Mutating a minibinder against a DUF3253 domain-containing protein

The target is a DUF3253 domain-containing protein from Dothideomycetes.

Target sequence: MSTSPTNTASILKPHITSFLHRRDPPKTFCPSEVARALSPAHLHSLGCQEWRDAMPLIREVIWEMRADGACEVTQKGEALGEEVGVGDVKGPIRVRRAAG

Starting binder sequence: GPLTPDEQRRAAEVLRSLGALYREFGARIGRVAGLPPSPRRNAELNALLKALRAELRKVAKRVKDNKKLRRVYNAGAAIVFSSLYRTVKAAQ

Here is the predicted structure of the unmutated complex.
Amino acid sequence: MSTSPTNTASILKPHITSFLHRRDPPKTFCPSEVARALSPAHLHSLGCQEWRDAMPLIREVIWEMRADGACEVTQKGEALGEEVGVGDVKGPIRVRRAAG
Amino acid sequence: GPLTPDEQRRAAEVLRSLGALYREFGARIGRVAGLPPSPRRNAELNALLKALRAELRKVAKRVKDNKKLRRVYNAGAAIVFSSLYRTVKAAQ
Repeated sequence: MSTSPTNTASILKPHITSFLHRRDPPKTFCPSEVARALSPAHLHSLGCQEWRDAMPLIREVIWEMRADGACEVTQKGEALGEEVGVGDVKGPIRVRRAAG
Repeated sequence: GPLTPDEQRRAAEVLRSLGALYREFGARIGRVAGLPPSPRRNAELNALLKALRAELRKVAKRVKDNKKLRRVYNAGAAIVFSSLYRTVKAAQ
């Protein structure tokens, strides 16, 4: 079963938002924490067999939320510039509340 | 610290570049968003955001050597991209 971008966002945004609210700066979280928090039912709705399968979908939603101003993405403690799209990033990322 | 006169001139150049990208891509996105809804129109809108990011990369390169100017770029680029992203999403 394929899943639409709208369905993906409706499942993933609440989970990502929950992590954003629970992690007071300077704390961050990584996409794998979101993936591991997904229920079996949510994984099924996303077309995923296990949590790792959700990782690309979670990254896409994080970039959507970043573009909308809801979060920041960092690597090695530094915010990624807007010119870095989800397909451009290499290596582990962290997510945190948007500044100010 | 405060910007030196050279940094002020470079910051103004960066902001002018970002403004030009906003106007150019705003016009291009507006024209495509006005077409009848279709998967091709949505793909074109997404391609414009990708192209905008490529142009932002060129601007970012001009200030990679100076943290103060990178902050100016980051703030302006985030506004430009977020504004046009919302326009694209509203059309889709």

Every structure and outcome here comes from a prediction of the interface, and none from a measurement.

What happens in the first step, when Y85K puts lysine on the binder's third helix? Predicted binding is far weaker. The tyrosine rests against target A67, whereas the lysine variant cannot be placed on the target with confidence. Losing the ring's broad packing surface may be part of the cause. The starting design remains the template, the best design so far and the one that receives the next mutation.

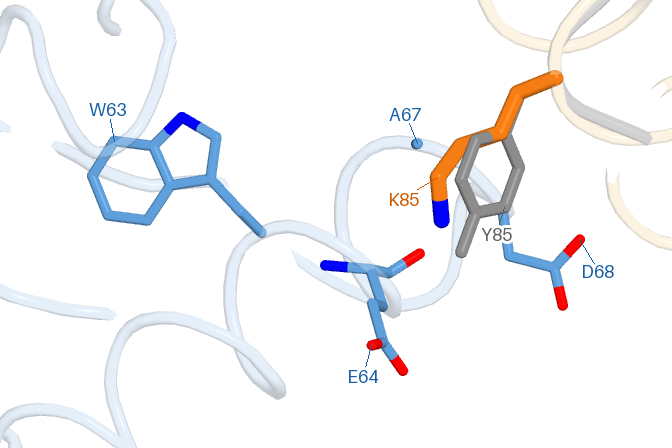
Y85K is laid onto the earlier pose, with the old side chain gray, the new one orange and target W63, E64, A67 and D68 blue. Dashes in these pictures mark polar contacts in a single prediction; a bond that most other predictions lack is treated as absent in the text.

How does the binder fare with R53P in its second helix? It comes out behind in the prediction. Binder R53 forms a salt bridge with target E82, hydrogen-bonds to that residue's backbone and lies against E83 and G85, although it also sits near the target's positive R66. With proline, no reliable binding arrangement emerges. Proline cannot supply the charge or the hydrogen bond, and it may also distort the helix.

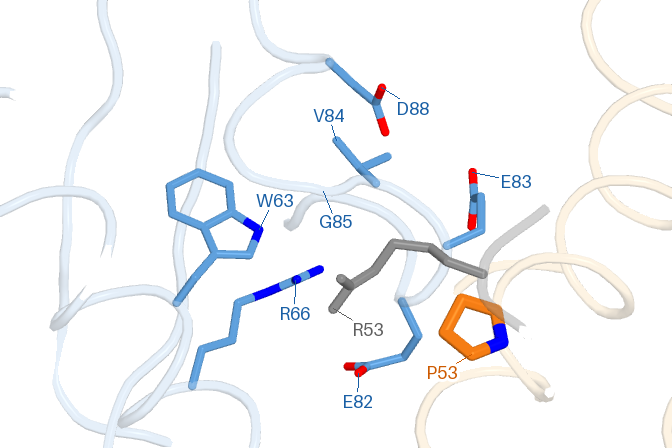
R53P is shown with target R66, E82, E83 and G85.

What does the small polar side chain introduced by R53N do at the same position? The calculation strongly disfavors it, and the binder's placement is again uncertain. Asparagine can donate hydrogen bonds, but it is neutral and probably too short to reproduce arginine's hold on target E82. The template keeps R53.

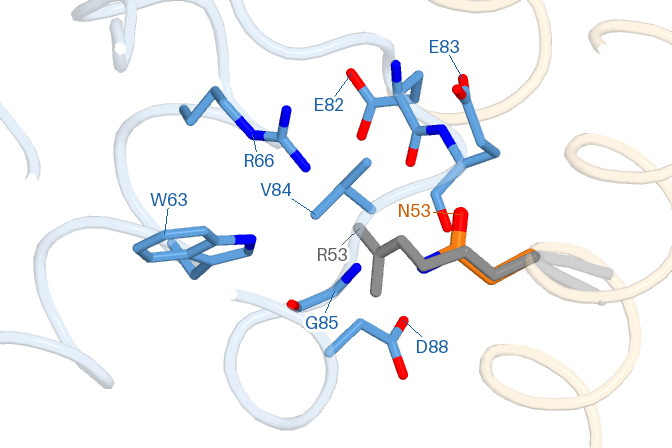
R53N is overlaid on the earlier pose beside target R66, E82, E83 and G85.

What follows from Y73K in the binder's third helix? This mutation is predicted to strengthen binding. The tyrosine hydrogen-bonds to target E83 and packs against it, while lysine forms a salt bridge, which plausibly suits the acidic side chain better. Two contacts also appear nearby: binder R70 pairs with target E78, and binder N74 hydrogen-bonds to the backbone of target A79. Y73K is carried forward in the template.

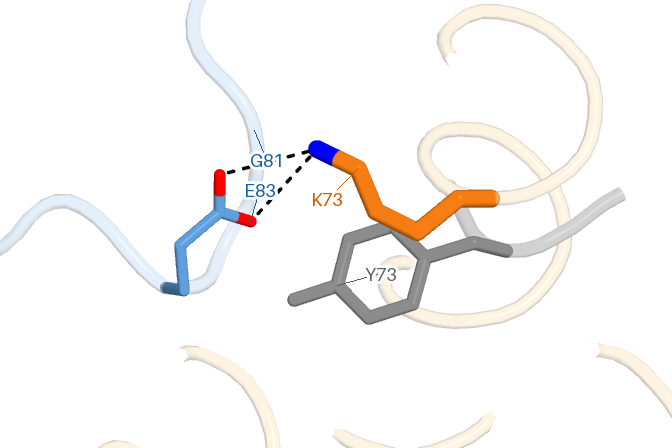
Y73K appears next to target G81 and E83.

How does S82R, farther along that helix, compare with the new template? It comes out ahead in the prediction. Serine hydrogen-bonds to the backbone of target A67. Arginine instead bonds to the backbone of target R66, lies against A67 and E82, and forms a salt bridge with E82. Binder N74 and R86 lose their hydrogen bonds to the backbones of target A79 and D68, respectively, and binder F81 loses its packing against A67. The long side chain's new contacts apparently outweigh these losses, and S82R joins Y73K in the template.

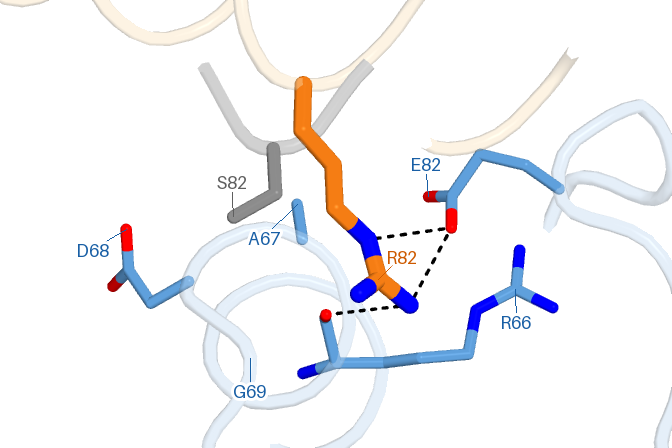
S82R is drawn among target R66, A67, D68, G69 and E82.

What is the effect of R53Q on this template? Predicted binding is much weaker. Glutamine retains the hydrogen bond to the backbone of target E82 and the packing against E83, but gives up the salt bridge to E82 and the contact with G85. It also removes a positive charge from the vicinity of target R66. Arginine's charge and reach seem to be worth more than relief from that repulsion.

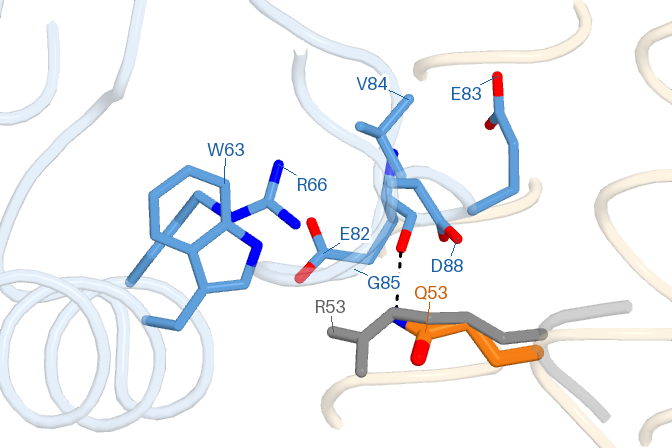
R53Q is seen with target R66, E82, E83 and G85.

Does G30A, in the binder's first helix, strengthen or weaken predicted binding? Predicted binding is about the same. Neither glycine nor alanine makes a lasting contact with the target here. Alanine generally suits a helix better than glycine does, but no benefit to the interface is evident, and the template retains G30.

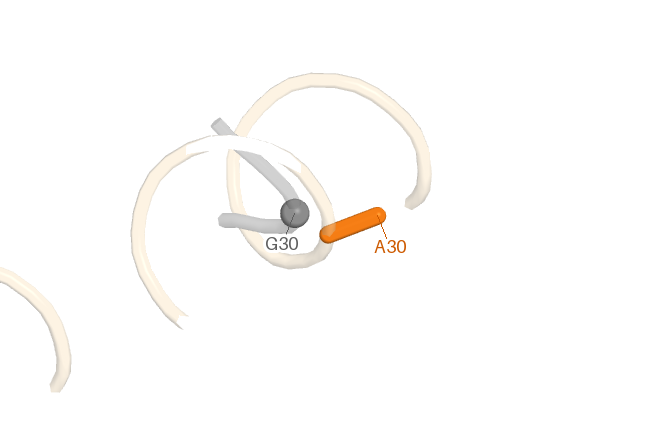
G30A is shown with no target residue close enough to draw.

What happens when Y85R replaces the binder's tyrosine with arginine? The variant is superior by the score. Arginine preserves the packing against target A67 and adds salt bridges to E64 and D68 on the same target helix. Its flat, charged tip seems able to serve for both packing and ion pairing. Binder R82 now lies near the like charge of target R66, apparently a tolerable cost. The template now carries Y73K, S82R and Y85R.

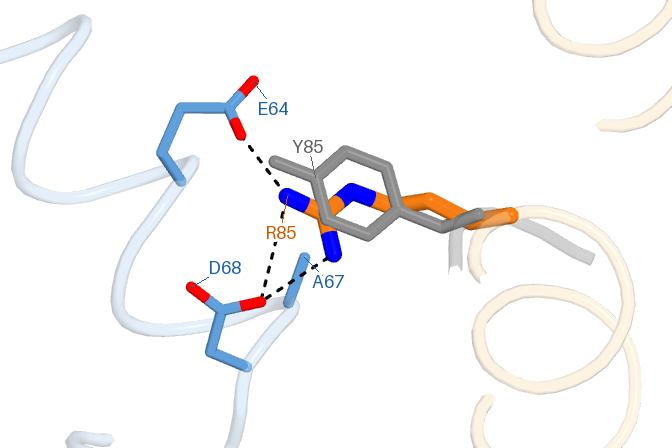
Y85R is pictured beside target E64, A67 and D68.

How does another arginine on the third helix, from F81R, perform? It falls far behind in the prediction. Both phenylalanine and arginine lie against target E82, but the new charge makes no salt bridge there. Meanwhile, binder R53 loses its salt bridge to E82, and binder K73 loses its packing against target E83. With binder R53 and R82 already paired to E82, a further arginine may crowd the arrangement. F81 stays.

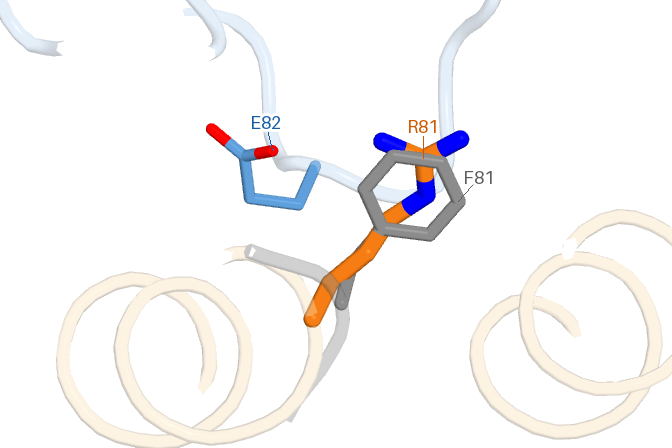
F81R is shown alongside target E82.

What does restoring the original tyrosine with K73Y do? It is predicted to weaken binding greatly. Tyrosine still packs against target E83, but a hydrogen bond replaces the salt bridge, and binder R70 no longer pairs with target E78. This mirrors the earlier step at this position and suggests that lysine's value persists alongside the two added arginines.

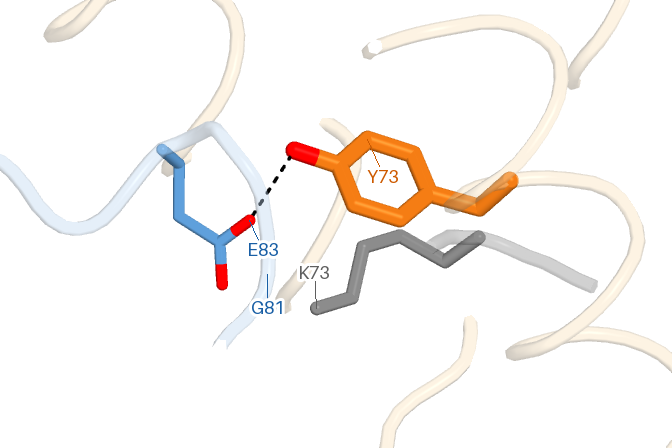
K73Y is drawn with target G81 and E83.

And what of a nonpolar side chain there, with K73L? The variant is far inferior by the score. Leucine only grazes target E83, where lysine both packs and pairs its charge. Binder R57 also loses its hydrogen bond to the E83 backbone, and a new salt bridge from binder K67 to target E78 evidently does not compensate. Both replacements point to a preference for positive charge, so K73 remains.

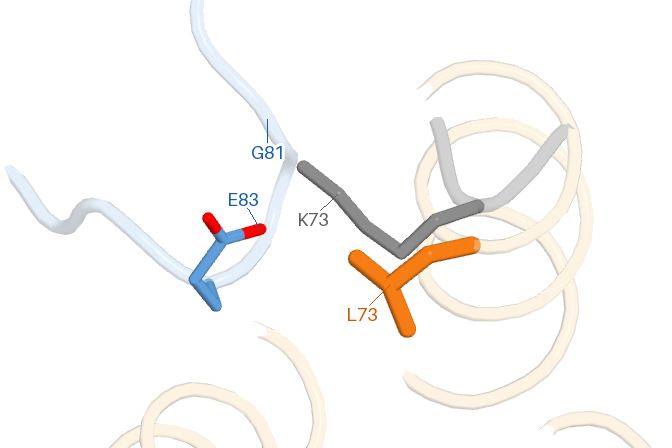
K73L appears near target G81 and E83.

How does the design respond to A77P within its third helix? The calculation heavily disfavors it. Alanine makes only light contact with target E82 and E83, yet the proline variant has no dependable position on the target. Proline lacks the backbone NH needed for helical hydrogen bonding, so it may bend the helix that presents binder K73, R82 and R85. The template is unchanged.

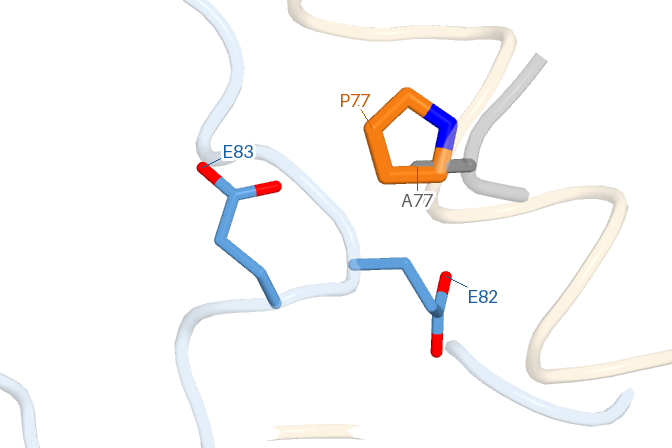
A77P is superimposed on the earlier pose with target E82 and E83.

What does R53Q do now that the binder has R85? Predicted binding is weaker, though the drop is less severe than on the earlier template. Once more, glutamine holds on to the backbone of target E82 and packs against E83, while the E82 salt bridge and the G85 contact disappear. The salt bridges from binder R85 may cushion the loss, but R53 is still preferred and is kept.

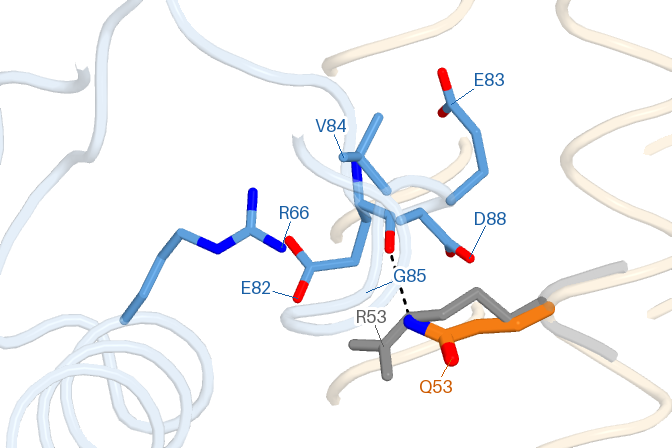
R53Q is viewed against target R66, E82, E83 and G85.

What comes of shortening a polar binder side chain with N74S? The variant comes out far behind in the prediction. In this template, the third-helix asparagine merely brushes target A79, G81 and E83, but with serine the binder's location becomes uncertain. Such faint contacts do not explain so large a change. N74 is retained.

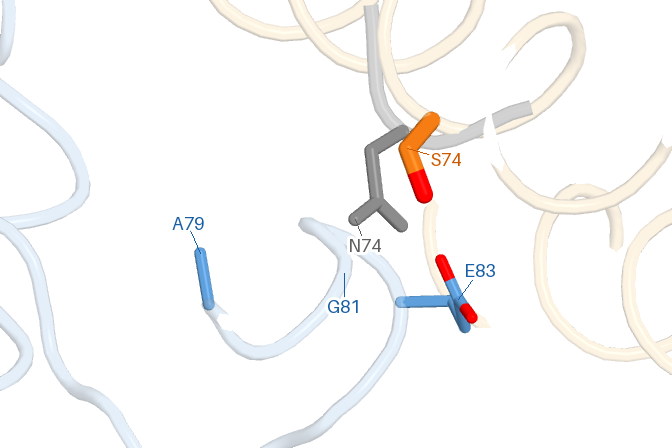
N74S is shown near target A79, G81 and E83.

How does R85N affect the binder's contact with the target helix? It is predicted to weaken binding. The short, neutral asparagine scarcely reaches target A67 and D68, and the salt bridges to E64 and D68 are gone. Binder R82 is no longer close to the charge of target R66, but that relief appears too small to offset the loss.

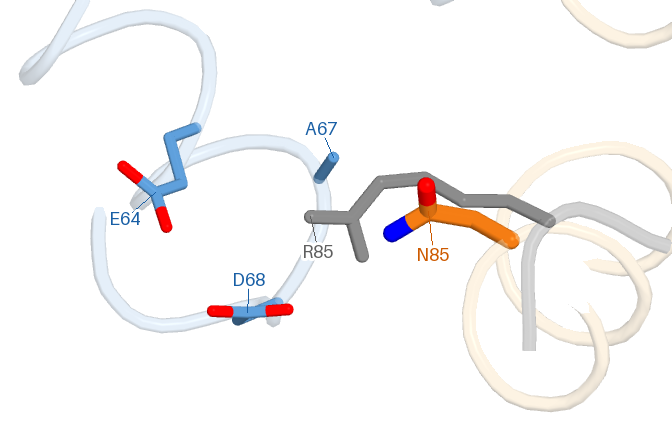
R85N is drawn beside target E64, A67 and D68.

What happens with R85K, which keeps the positive charge? Predicted binding is far weaker. Lysine rests against target A67 but makes neither of arginine's salt bridges. It also fares badly here in the first step, so charge alone does not seem sufficient. Arginine's broad guanidinium group may engage target E64 and D68 in a way that lysine's single amino group cannot. The contacts leave unexplained why lysine does worse than asparagine.

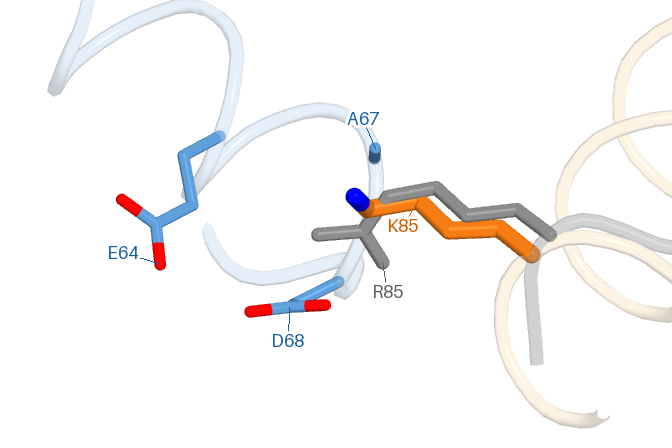
R85K is pictured with target E64, A67 and D68.

What follows when A78H puts histidine on the binder's third helix? The mutation is strongly disfavored by the calculation. Alanine and histidine each make only glancing contact with target E82, so the contacts do not account for the drop. The larger ring may be hard to accommodate so near the target, though this is only a guess. A78 stays in the template.

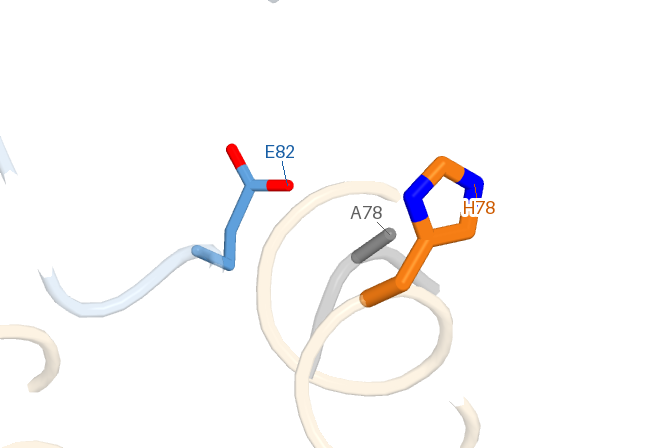
A78H is shown next to target E82.

How does an aromatic ring at binder position 85, from R85F, compare? It is inferior by the score. Phenylalanine maintains the packing against target A67 but cannot form salt bridges with E64 or D68. As with asparagine, the close approach between binder R82 and the charge of target R66 disappears. Together with the original tyrosine, this suggests that packing alone falls short of packing combined with ion pairing. The template keeps R85.

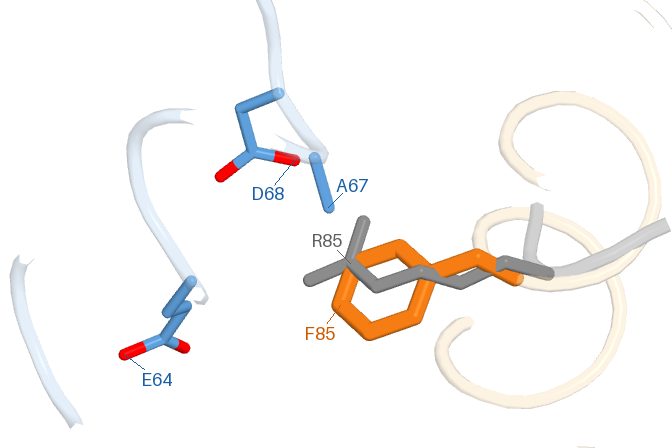
R85F appears with target E64, A67 and D68.

The best design overall carries Y73K, S82R and Y85R. Its predicted binding is far stronger than that of the starting design, and its interface is modelled with confidence.

Final binder sequence: GPLTPDEQRRAAEVLRSLGALYREFGARIGRVAGLPPSPRRNAELNALLKALRAELRKVAKRVKDNKKLRRVKNAGAAIVFRSLRRTVKAAQ

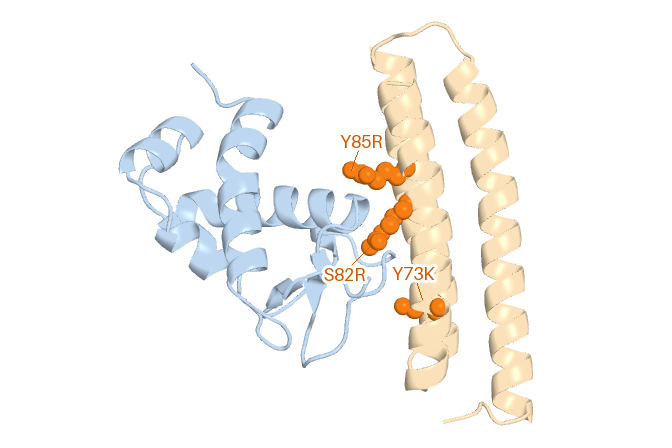
The whole final complex is shown with the target pale blue, the binder pale orange and the side chains from Y73K, S82R and Y85R as orange spheres.

What, then, does this target want from a binder? The predictions favor long, positive side chains placed where each can pair with an acidic target residue. On the binder's second helix, R53 pairs with target E82 and R57 with target D88, while the nonpolar L56 and A60 rest against target E83. On the third, R70 pairs with target E78, K73 with E83, R82 with E82, and R85 with both E64 and D68. Binder R82 and R85 also cover target A67, and the ring of binder F81 lies against target E82. The roles of binder L56, R57, A60 and R70 are inferred from contacts alone, since no step mutates them.

Positive charge is not favored indiscriminately: the calculation prefers arginine to lysine at binder position 85, and phenylalanine to arginine at 81. It also disfavors the neutral replacements tried for binder R53, K73 and R85, proline within either contacting helix, and serine or histidine in place of the lightly touching N74 and A78, respectively.